# Editing a nanobody against a tegu glutaredoxin

The target is glutaredoxin-1 from the tegu lizard Salvator merianae, a member of a family of small thiol redox proteins.

Target sequence: MAEQFVKSKLAPNKVVVFGKPGCPYCHKAMDLLNELRLKPGHMEYVDLTARSDTNEIQNYFQQTTGARTVPRIFIGEKCIGGYTDLESLYRSGELKSMLEKIGAL

The binder is a 116-residue nanobody. Both chains are numbered sequentially, without an antibody numbering scheme.

Starting nanobody: EVQLVESGGGLVQAGGSLGLSCSASGLKFPSHIMGWYRQAPGKQREFVARIYLSGGTAYADTVKGRFTISRDNAKNTVYLQMNSLKPEDTAVYYCSSFGASLEEYWGQGTLVTVSS

Predicted starting complex, target first:
Amino acid sequence: MAEQFVKSKLAPNKVVVFGKPGCPYCHKAMDLLNELRLKPGHMEYVDLTARSDTNEIQNYFQQTTGARTVPRIFIGEKCIGGYTDLESLYRSGELKSMLEKIGAL
Amino acid sequence: EVQLVESGGGLVQAGGSLGLSCSASGLKFPSHIMGWYRQAPGKQREFVARIYLSGGTAYADTVKGRFTISRDNAKNTVYLQMNSLKPEDTAVYYCSSFGASLEEYWGQGTLVTVSS
């Protein structure tokens, strides 16, 4: 089930990026997050195309977050949006605060 | 103290329109992801709309095309414009918010009743 899979990846102390190969904004999101040098075990990239139920997972994102597009980015089990939202948090300094709150920095 | 206060609920005929607002205090409003949820009697609270920091908006399929979320950062207020209302939209509507602390805040709710 898409819901069970997505929730199995989320944790209060994790950043999770759901993405696809060849997605430029997924690469930009990972580049940004990797520059921050998060503590080991606090970040996961999930390749949706490695699964047979990709469409069901993206439908679940549409229903629960309002968009089926990738990247879908979760911090501490909350969807913060896509790359542009991540970039906004980064530029304001709020991303660092958020990551410190979950223990990832 | 964080406070979210909804207003604008009421009784409206099917096909009508109603605008909700939610005033926020005690938080850094421009840094908060804001949303609307609703709960009909006997049902679980469900997602209605969200507005992200980028200005991007998201909607439940059941309201897409009829409802519009917007925000005014100068007034610390998020809005929900509801058009083409149906009896199925009858619910208590809740404003929600989270920011860097990841703590989710909720208002007390405002009742919307859509008569057939």
């Amino acid at each position: 089930m898409a819901e069970q899979f997505v929730k199995s990846k989320l944790a209060p102390n994790k950043v999770v990026v759901f993405g696809k190969p060849g997605c430029p904004y997924c690469h930009k999101a990972m580049d940004l997050l990797n520059e921050l040098r998060l503590k080991p075990g606090h970040m996961e990239y999930v390749d949706l195309t490695a699964r047979s139920d990709t469409n069901e997972i993206q439908n679940y994102f549409q229903q629960t977050t309002g968009a089926r597009t990738v990247p879908r980015i979760f911090i501490g089990e909350k969807c913060i949006g896509g790359y542009t939202d991540l970039e906004s948090l980064y530029r304001s300094g709020e991303l660092k605060s958020m990551l410190e709150k979950i223990g990832a920095l | 103290e964080v406070q979210l206060v909804e207003s604008g609920g009421g009784l409206v005929q099917a096909g009508g329109s109603l605008g909700l607002s939610c005033s926020a205090s005690g938080l850094k409003f421009p840094s908060h992801i804001m949303g609307w949820y609703r709960q009909a009697p006997g049902k679980q609270r469900e997602f209605v709309a969200r507005i992200y920091l980028s200005g991007g908006t998201a909607y439940a399929d059941t309201v897409k095309g009829r409802f519009t979320i917007s925000r005014d950062n100068a007034k610390n207020t998020v809005y929900l414009q509801m058009n083409s209302l149906k009896p199925e939209d009858t619910a208590v509507y809740y404003c929600s918010s989270f920011g860097a602390s990841l703590e989710e805040y909720w208002g007390q709710g405002t009742l919307v009743t859509v008569s057939s």

The site on the target spans a helix end and loop around Gln62 to Gly66, a strand carrying Lys78 to Gly81, and helical surface from Thr84 to Ile102. The nanobody meets it with its three variable loops, CDR1, CDR2 and CDR3.

Every structure and every effect on binding described here is computed, and none is measured. Each candidate is made from the running best and compared with it, and its edits carry forward only if it takes over that role. Edits come in pairs, so one alone can rarely be credited or blamed.

## 1. Leu53→Lys/Gly99→Ser

The binder's Leu53, in CDR2, rests against target Ser88 and Leu89, while Gly99 in CDR3 grazes target Met98. This pair is expected to hurt badly, and the starting design stays. No reliable binding pose emerges. A charge beside the target's leucine may be unwelcome, or CDR3 may need glycine's flexibility.

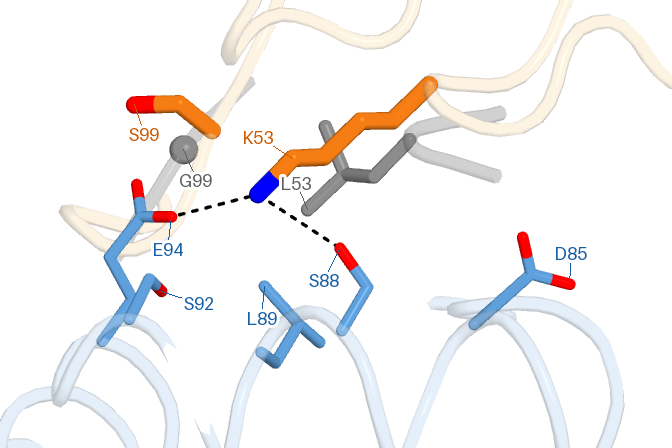
Leu53→Lys/Gly99→Ser near target Ser88, Leu89 and Glu94, with old side chains gray, new ones orange and target residues blue. In every panel, a dashed line is a polar contact in that particular model; the text follows the consensus of the predictions, so the two can differ.

## 2. Leu53→Val/Gly56→Ser

Leu53 again starts against target Ser88 and Leu89, and Gly56, also in CDR2, has no consistent partner. These edits are expected to help, and both enter the running best. Val53 packs against target Asp85 and Leu89, and Ser56 brushes that same aspartate. Valine probably preserves the hydrophobic contact in less space, though serine may contribute too.

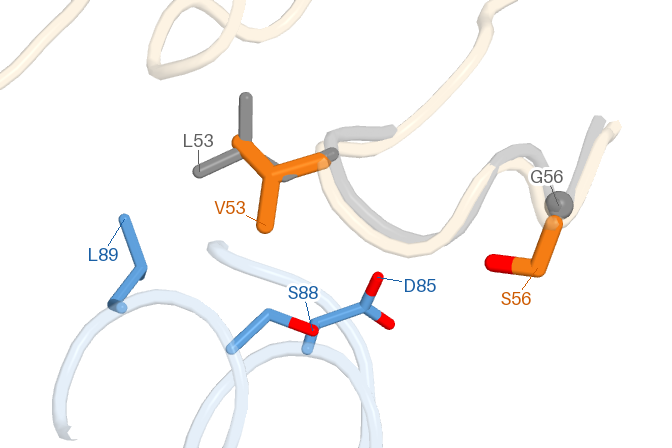
Leu53→Val/Gly56→Ser beside target Asp85, Ser88 and Leu89.

## 3. Ser31→Thr/Phe98→His

Ser31 in CDR1 lies against target Glu94, and Phe98 in CDR3 against target Lys78. The candidate is expected to hurt severely. The complex cannot be placed with confidence. Histidine's smaller, polar ring may cover the lysine's carbon chain poorly, or threonine's extra methyl may crowd CDR1.

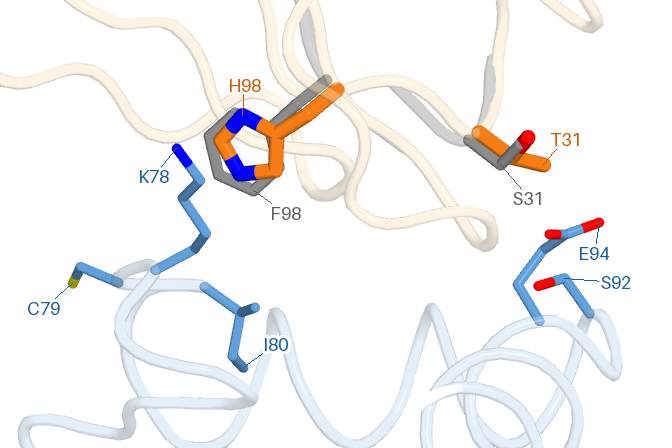
Ser31→Thr/Phe98→His with target Lys78, Ile80 and Glu94.

## 4. Ala58→Glu/Leu102→Val

Ala58 in CDR2 sits against target Gly66, and Leu102 in CDR3 spans target Lys78 and Met98. Together the edits are expected to hurt a great deal. Glu58 touches target Gly66 and Ala67 and forms a salt bridge with target Arg72. Val102 keeps target Met98 but trades Lys78 for Lys101 and Ile102. The binder's Tyr52 and Val53 also lose contact with target Cys79 and Asp85, respectively. The new salt bridge seems unable to make up for the altered packing.

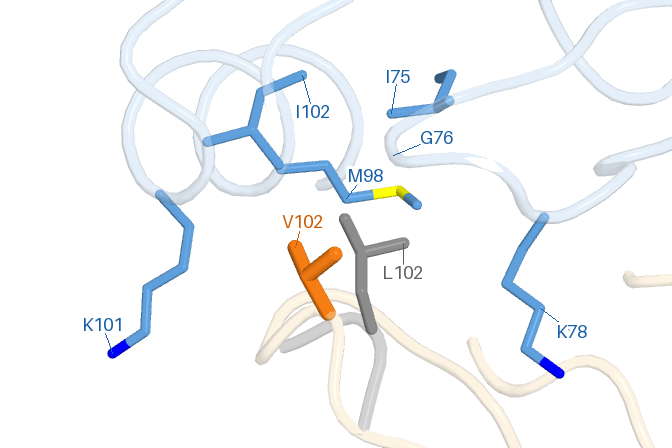
Leu102→Val among target Ile75, Lys78, Met98, Lys101 and Ile102.

## 5. Gly99→Phe/Ala100→Asp

In CDR3, Gly99 skims target Met98, and Ala100 now leans on target Ser97. Changing both is expected to hurt sharply. No dependable pose results. The loop may lack room for a ring, and the aspartate could be repelled by nearby target Glu94.

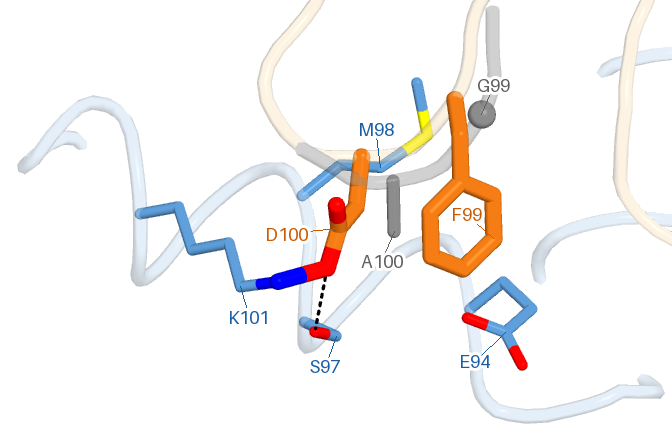
Gly99→Phe/Ala100→Asp near target Glu94, Ser97 and Met98.

## 6. Ser54→Tyr/Phe98→Tyr

Ser54 in CDR2 hydrogen-bonds to target Thr84 and Asp85, and Phe98 covers target Lys78. The two tyrosines are expected to hurt considerably. Tyr54 keeps its packing and its backbone bond to the aspartate but loses the side-chain hydrogen bonds. Tyr98 stays on the lysine and adds a bond to the backbone of target Cys79. Serine's short reach probably positions a hydroxyl where tyrosine cannot.

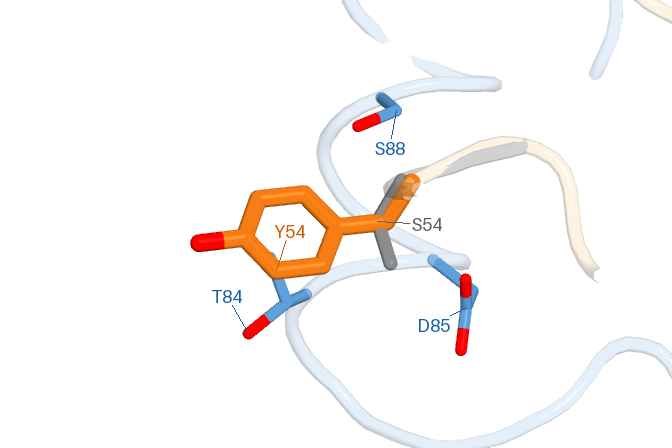
Ser54→Tyr beside target Thr84, Asp85 and Ser88.

## 7. Ser54→Gly/Phe98→Ile

The same positions change: Ser54, bonded to target Thr84 and Asp85, and Phe98, lying on target Lys78. This version is expected to hurt. Gly54 retains only the backbone bond to target Asp85, and Ile98 hardly reaches the lysine. The binder's Ser56 picks up a hydrogen bond to the aspartate, which may partly offset the missing hydroxyl.

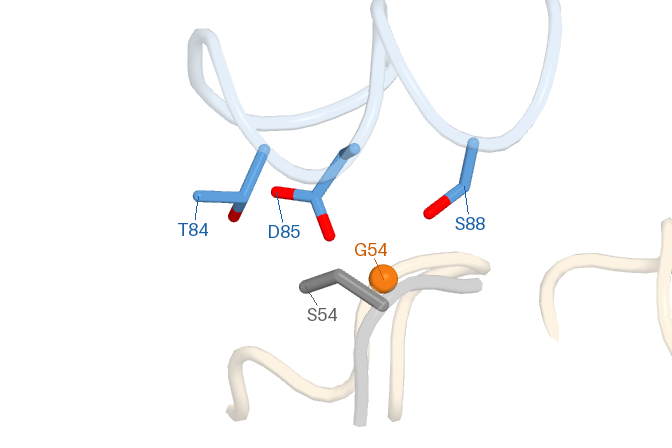
Ser54→Gly with target Thr84, Asp85 and Ser88.

## 8. Ile33→Asn/Tyr59→His

Ile33 in CDR1 packs against target Ile80, whereas Tyr59 in CDR2 only brushes target Gln62 and Gly66. The pair is expected to hurt greatly. Asn33 finds no stable partner, and the binder's Tyr52 slips off target Cys79. His59 gains a backbone hydrogen bond to target Gln62, and framework Phe47 reaches target Thr65. Breaking the hydrophobic pairing of the two isoleucines is the likeliest cost.

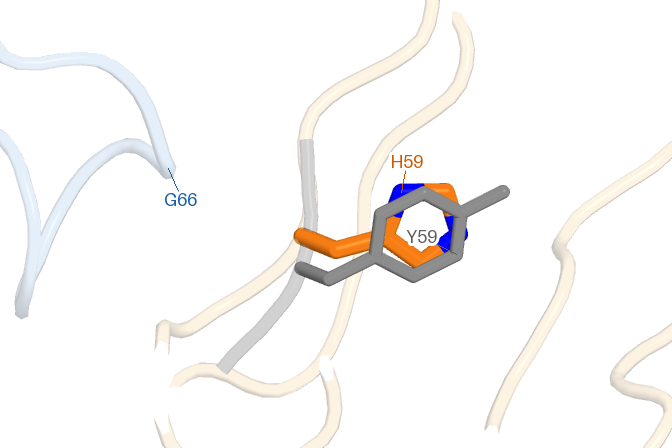
Tyr59→His near target Gly66.

## 9. Tyr59→Phe/Gly99→Thr

Both old residues make only glancing contact, Tyr59 with target Gln62 and Gly66, and Gly99 with target Met98. The edits are expected to hurt heavily. The pose becomes uncertain, as with both earlier replacements of Gly99. Glycine may allow a backbone shape that CDR3 needs, although it is never edited alone.

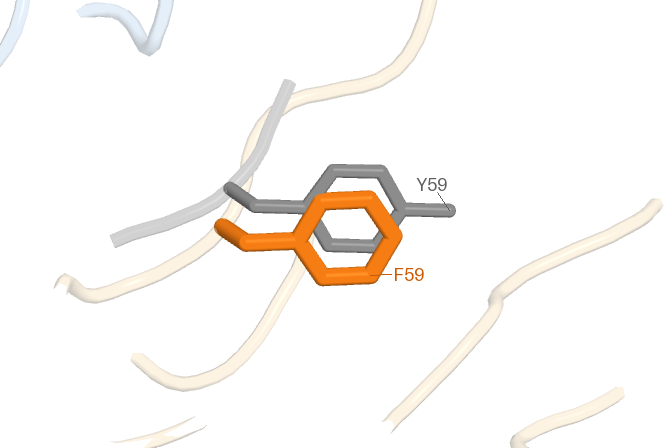
Tyr59→Phe, with no target residue close enough to be drawn.

## 10. Ser56→His/Ser101→Thr

Ser56 lightly touches target Asp85, and Ser101 in CDR3 does the same to target Lys101. The swap is expected to make little difference, so it is not kept. His56 grazes target Ala67 instead, and Thr101 still just reaches the lysine. Both positions appear peripheral in this pose.

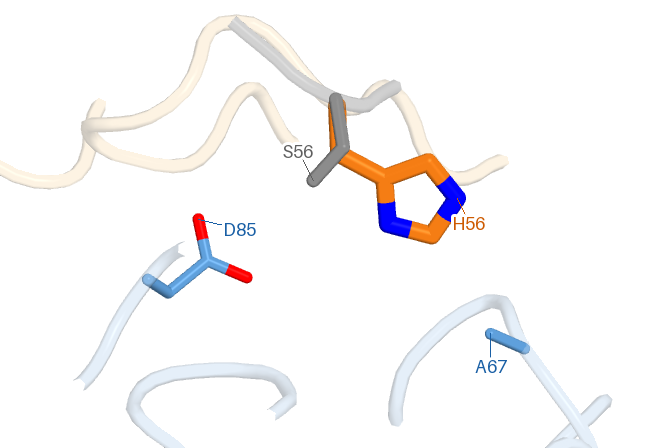
Ser56→His with target Ala67 and Asp85.

## 11. Ser56→Ile/Ala58→Leu

Ser56 sits at the edge of target Asp85, and Ala58 against target Gly66. These larger side chains are expected to hurt. Ile56 meets target Gly66, and Leu58 spreads over target Thr64 to Gly66. The binder shifts: Ser31 bonds to target Ser92, while Tyr52 gains target Thr65 but leaves Gly81 and Asp85. The added bulk probably levers CDR2 out of its seat.

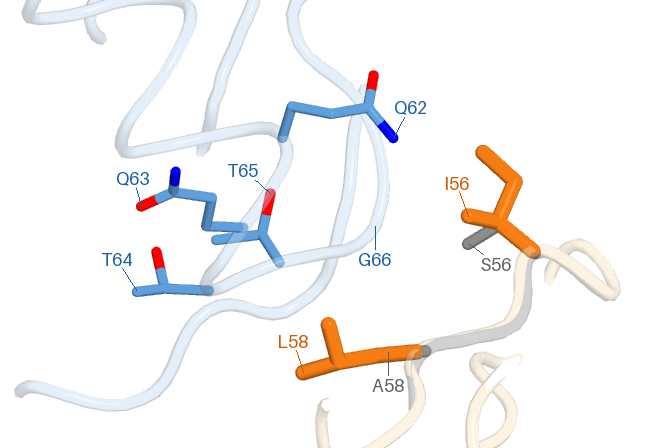
Ser56→Ile/Ala58→Leu by target Gln62 to Gly66, with the old binder laid onto the new pose.

## 12. Ser31→Gly/Ala100→Leu

Ser31 contacts target Glu94, and Ala100 contacts target Ser97, on the same helix. This combination is expected to hurt substantially. It yields no trustworthy pose. Glycine may loosen CDR1, or leucine may be too large to fit against the helix.

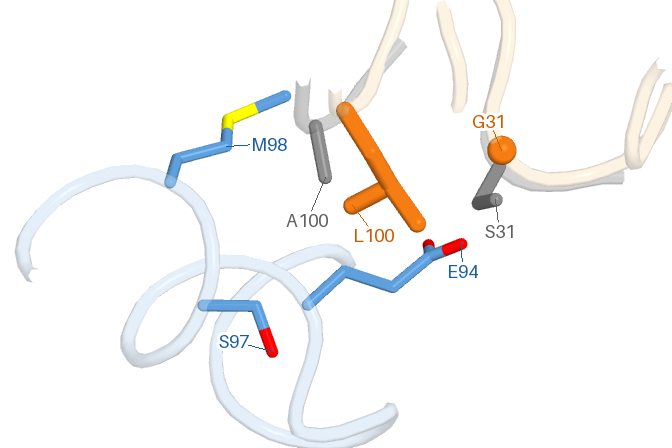
Ser31→Gly/Ala100→Leu near target Glu94, Ser97 and Met98.

## 13. Tyr59→Thr/Ser101→Arg

Tyr59 skims target Gln62 and Gly66, and Ser101 skims target Lys101. The candidate is expected to hurt. Both new residues keep the same faint contacts, which therefore do not explain the result. Repulsion between the arginine and the target's lysine is one possibility.

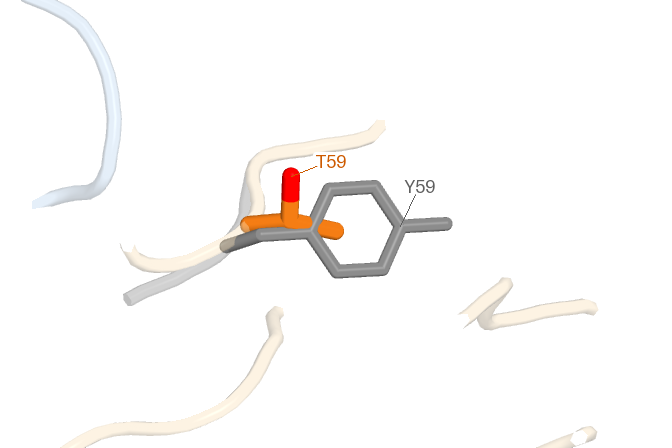
Tyr59→Thr, with no target residue near enough to show.

## 14. Phe98→Tyr/Glu104→Pro

Two CDR3 residues share target Lys78: Phe98 packs against it, and Glu104 forms a salt bridge with it. Replacing them is expected to hurt markedly. Tyr98 keeps the packing and again bonds to the backbone of target Cys79, but Pro104 scarcely meets the lysine. The lost charge pair is a plausible cause, though both candidates carrying Tyr98 fare poorly, so tyrosine may share the blame.

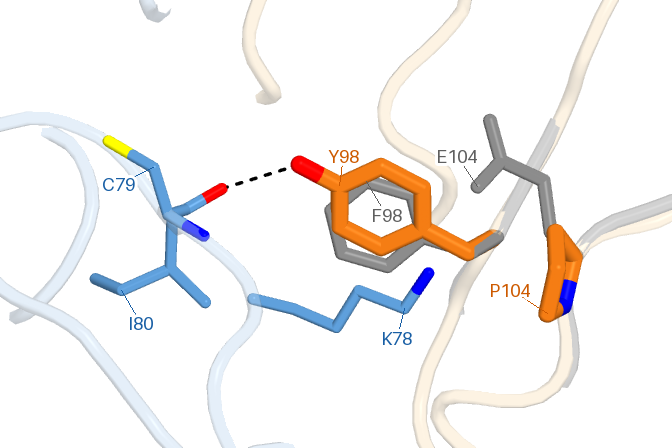
Phe98→Tyr/Glu104→Pro beside target Lys78, Cys79 and Ile80.

## 15. Arg50→Tyr/Ala100→Val

Arg50 in CDR2 now just reaches target Thr64 and Thr65, and Ala100 rests on target Ser97. The edits are expected to hurt by a wide margin. Yet Tyr50 packs against target Thr65, and Val100 against target Glu94, Ser97 and Met98. These contacts offer no clear explanation, though every candidate that enlarges Ala100 does badly, hinting at limited room.

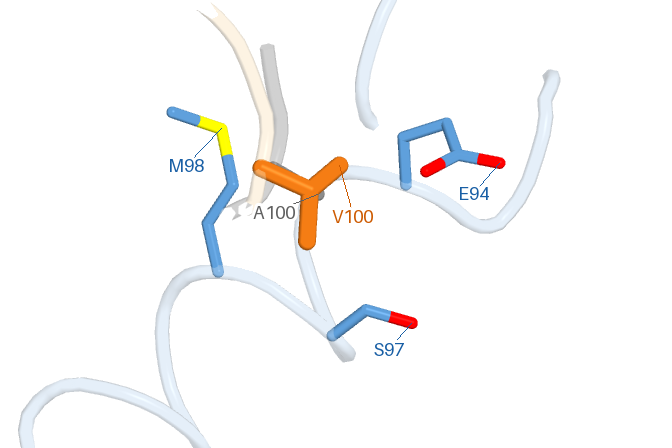
Ala100→Val against target Glu94, Ser97 and Met98.

## 16. Lys28→Thr/Ala58→Gly

Lys28 in CDR1 forms a salt bridge with target Glu94, and Ala58 presses on target Gly66. This pair is expected to help greatly, and both edits join the running best. Thr28 has no lasting contact and Gly58 only grazes the target's glycine, but framework Phe47 now packs against target Gln63, Thr64 and Thr65. Removing alanine's methyl may let the framework settle closer, which fits the poor showing of glutamate and leucine here. Thr28 could also contribute.

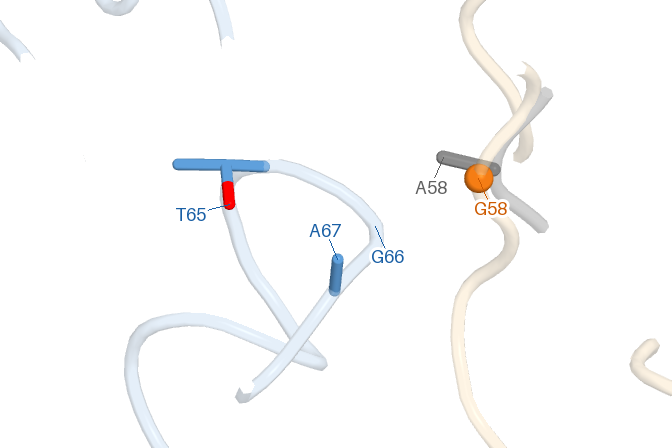
Ala58→Gly next to target Thr65, Gly66 and Ala67.

## 17. Phe98→Asn/Leu102→Asp

Phe98 lies on target Lys78, and Leu102 now nestles among target Ile75, Lys78 and Met98. The polar replacements are expected to hurt severely. No convincing pose remains. Both remove hydrophobic cover, and burying an aspartate against isoleucine and methionine would probably be costly.

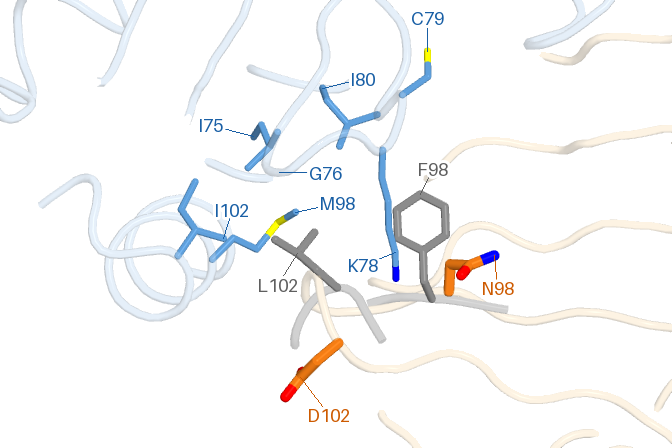
Phe98→Asn/Leu102→Asp among target Ile75, Lys78, Ile80 and Met98.

## 18. Tyr59→Ser/Ser101→Asp

Tyr59 now makes backbone hydrogen bonds with target Gln62 and Gly66, while Ser101 brushes target Lys101. The edits are expected neither to help nor to hurt appreciably, and the running best stands. Ser59 preserves both bonds, suggesting that they do not need the ring. Asp101 forms no salt bridge with the lysine, and the binder's Leu102 loses contact with target Ile75 and Lys78.

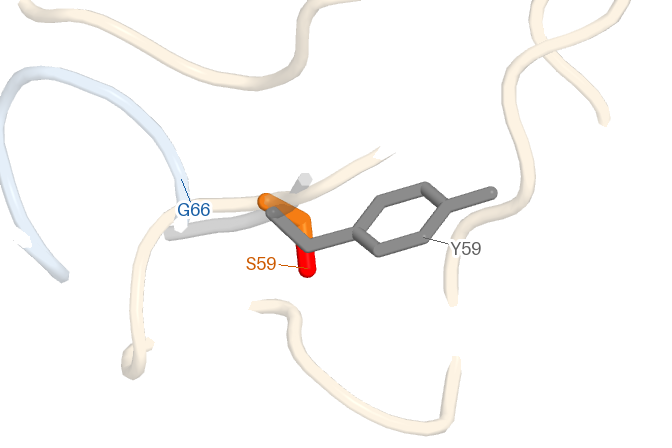
Tyr59→Ser near target Gly66.

## The overall best design

Candidate 16 is the overall best, carrying Lys28→Thr/Leu53→Val/Gly56→Ser/Ala58→Gly. Its interface is modelled with confidence, and its predicted binding is far better than that of the starting design.

Final nanobody: EVQLVESGGGLVQAGGSLGLSCSASGLTFPSHIMGWYRQAPGKQREFVARIYVSGSTGYADTVKGRFTISRDNAKNTVYLQMNSLKPEDTAVYYCSSFGASLEEYWGQGTLVTVSS

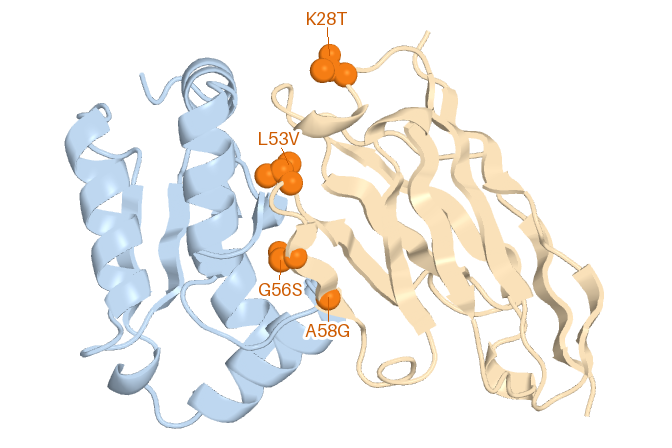
The whole final complex, with the target pale blue, the binder pale orange and side chains that differ from the start as orange spheres.

## What this target wants from a binder

Along the target's strand, the predictions favor hydrophobic cover. The binder's Ile33 meets target Ile80, and its Tyr52, never edited, lies across target Cys79 to Gly81 and Asp85. Phe98 and Leu102 flank target Lys78, with the leucine also reaching target Ile75 and Met98, and Glu104 supplies the opposite charge.

Around target Thr84 to Leu89, they favor compact side chains: a hydrophobic Val53 against the leucine, and the hydroxyls of Ser54 and Ser56 bonding to target Asp85. Near target Gln62 to Gly66, they favor a close approach, with glycine at binder position 58, packing from Phe47, and backbone hydrogen bonds from Tyr59 and Asp61. The binder's Ser31 is best left against target Glu94, while the salt bridge from Lys28 appears dispensable.

With the caution that every edit has a partner, the predictions argue against bulk at binder positions 54, 58, 99 and 100, polar residues at 33, 53 and 102, and any of the tested replacements for Phe98. A new hydrogen bond or salt bridge is unlikely to pay if it disturbs the packing already there.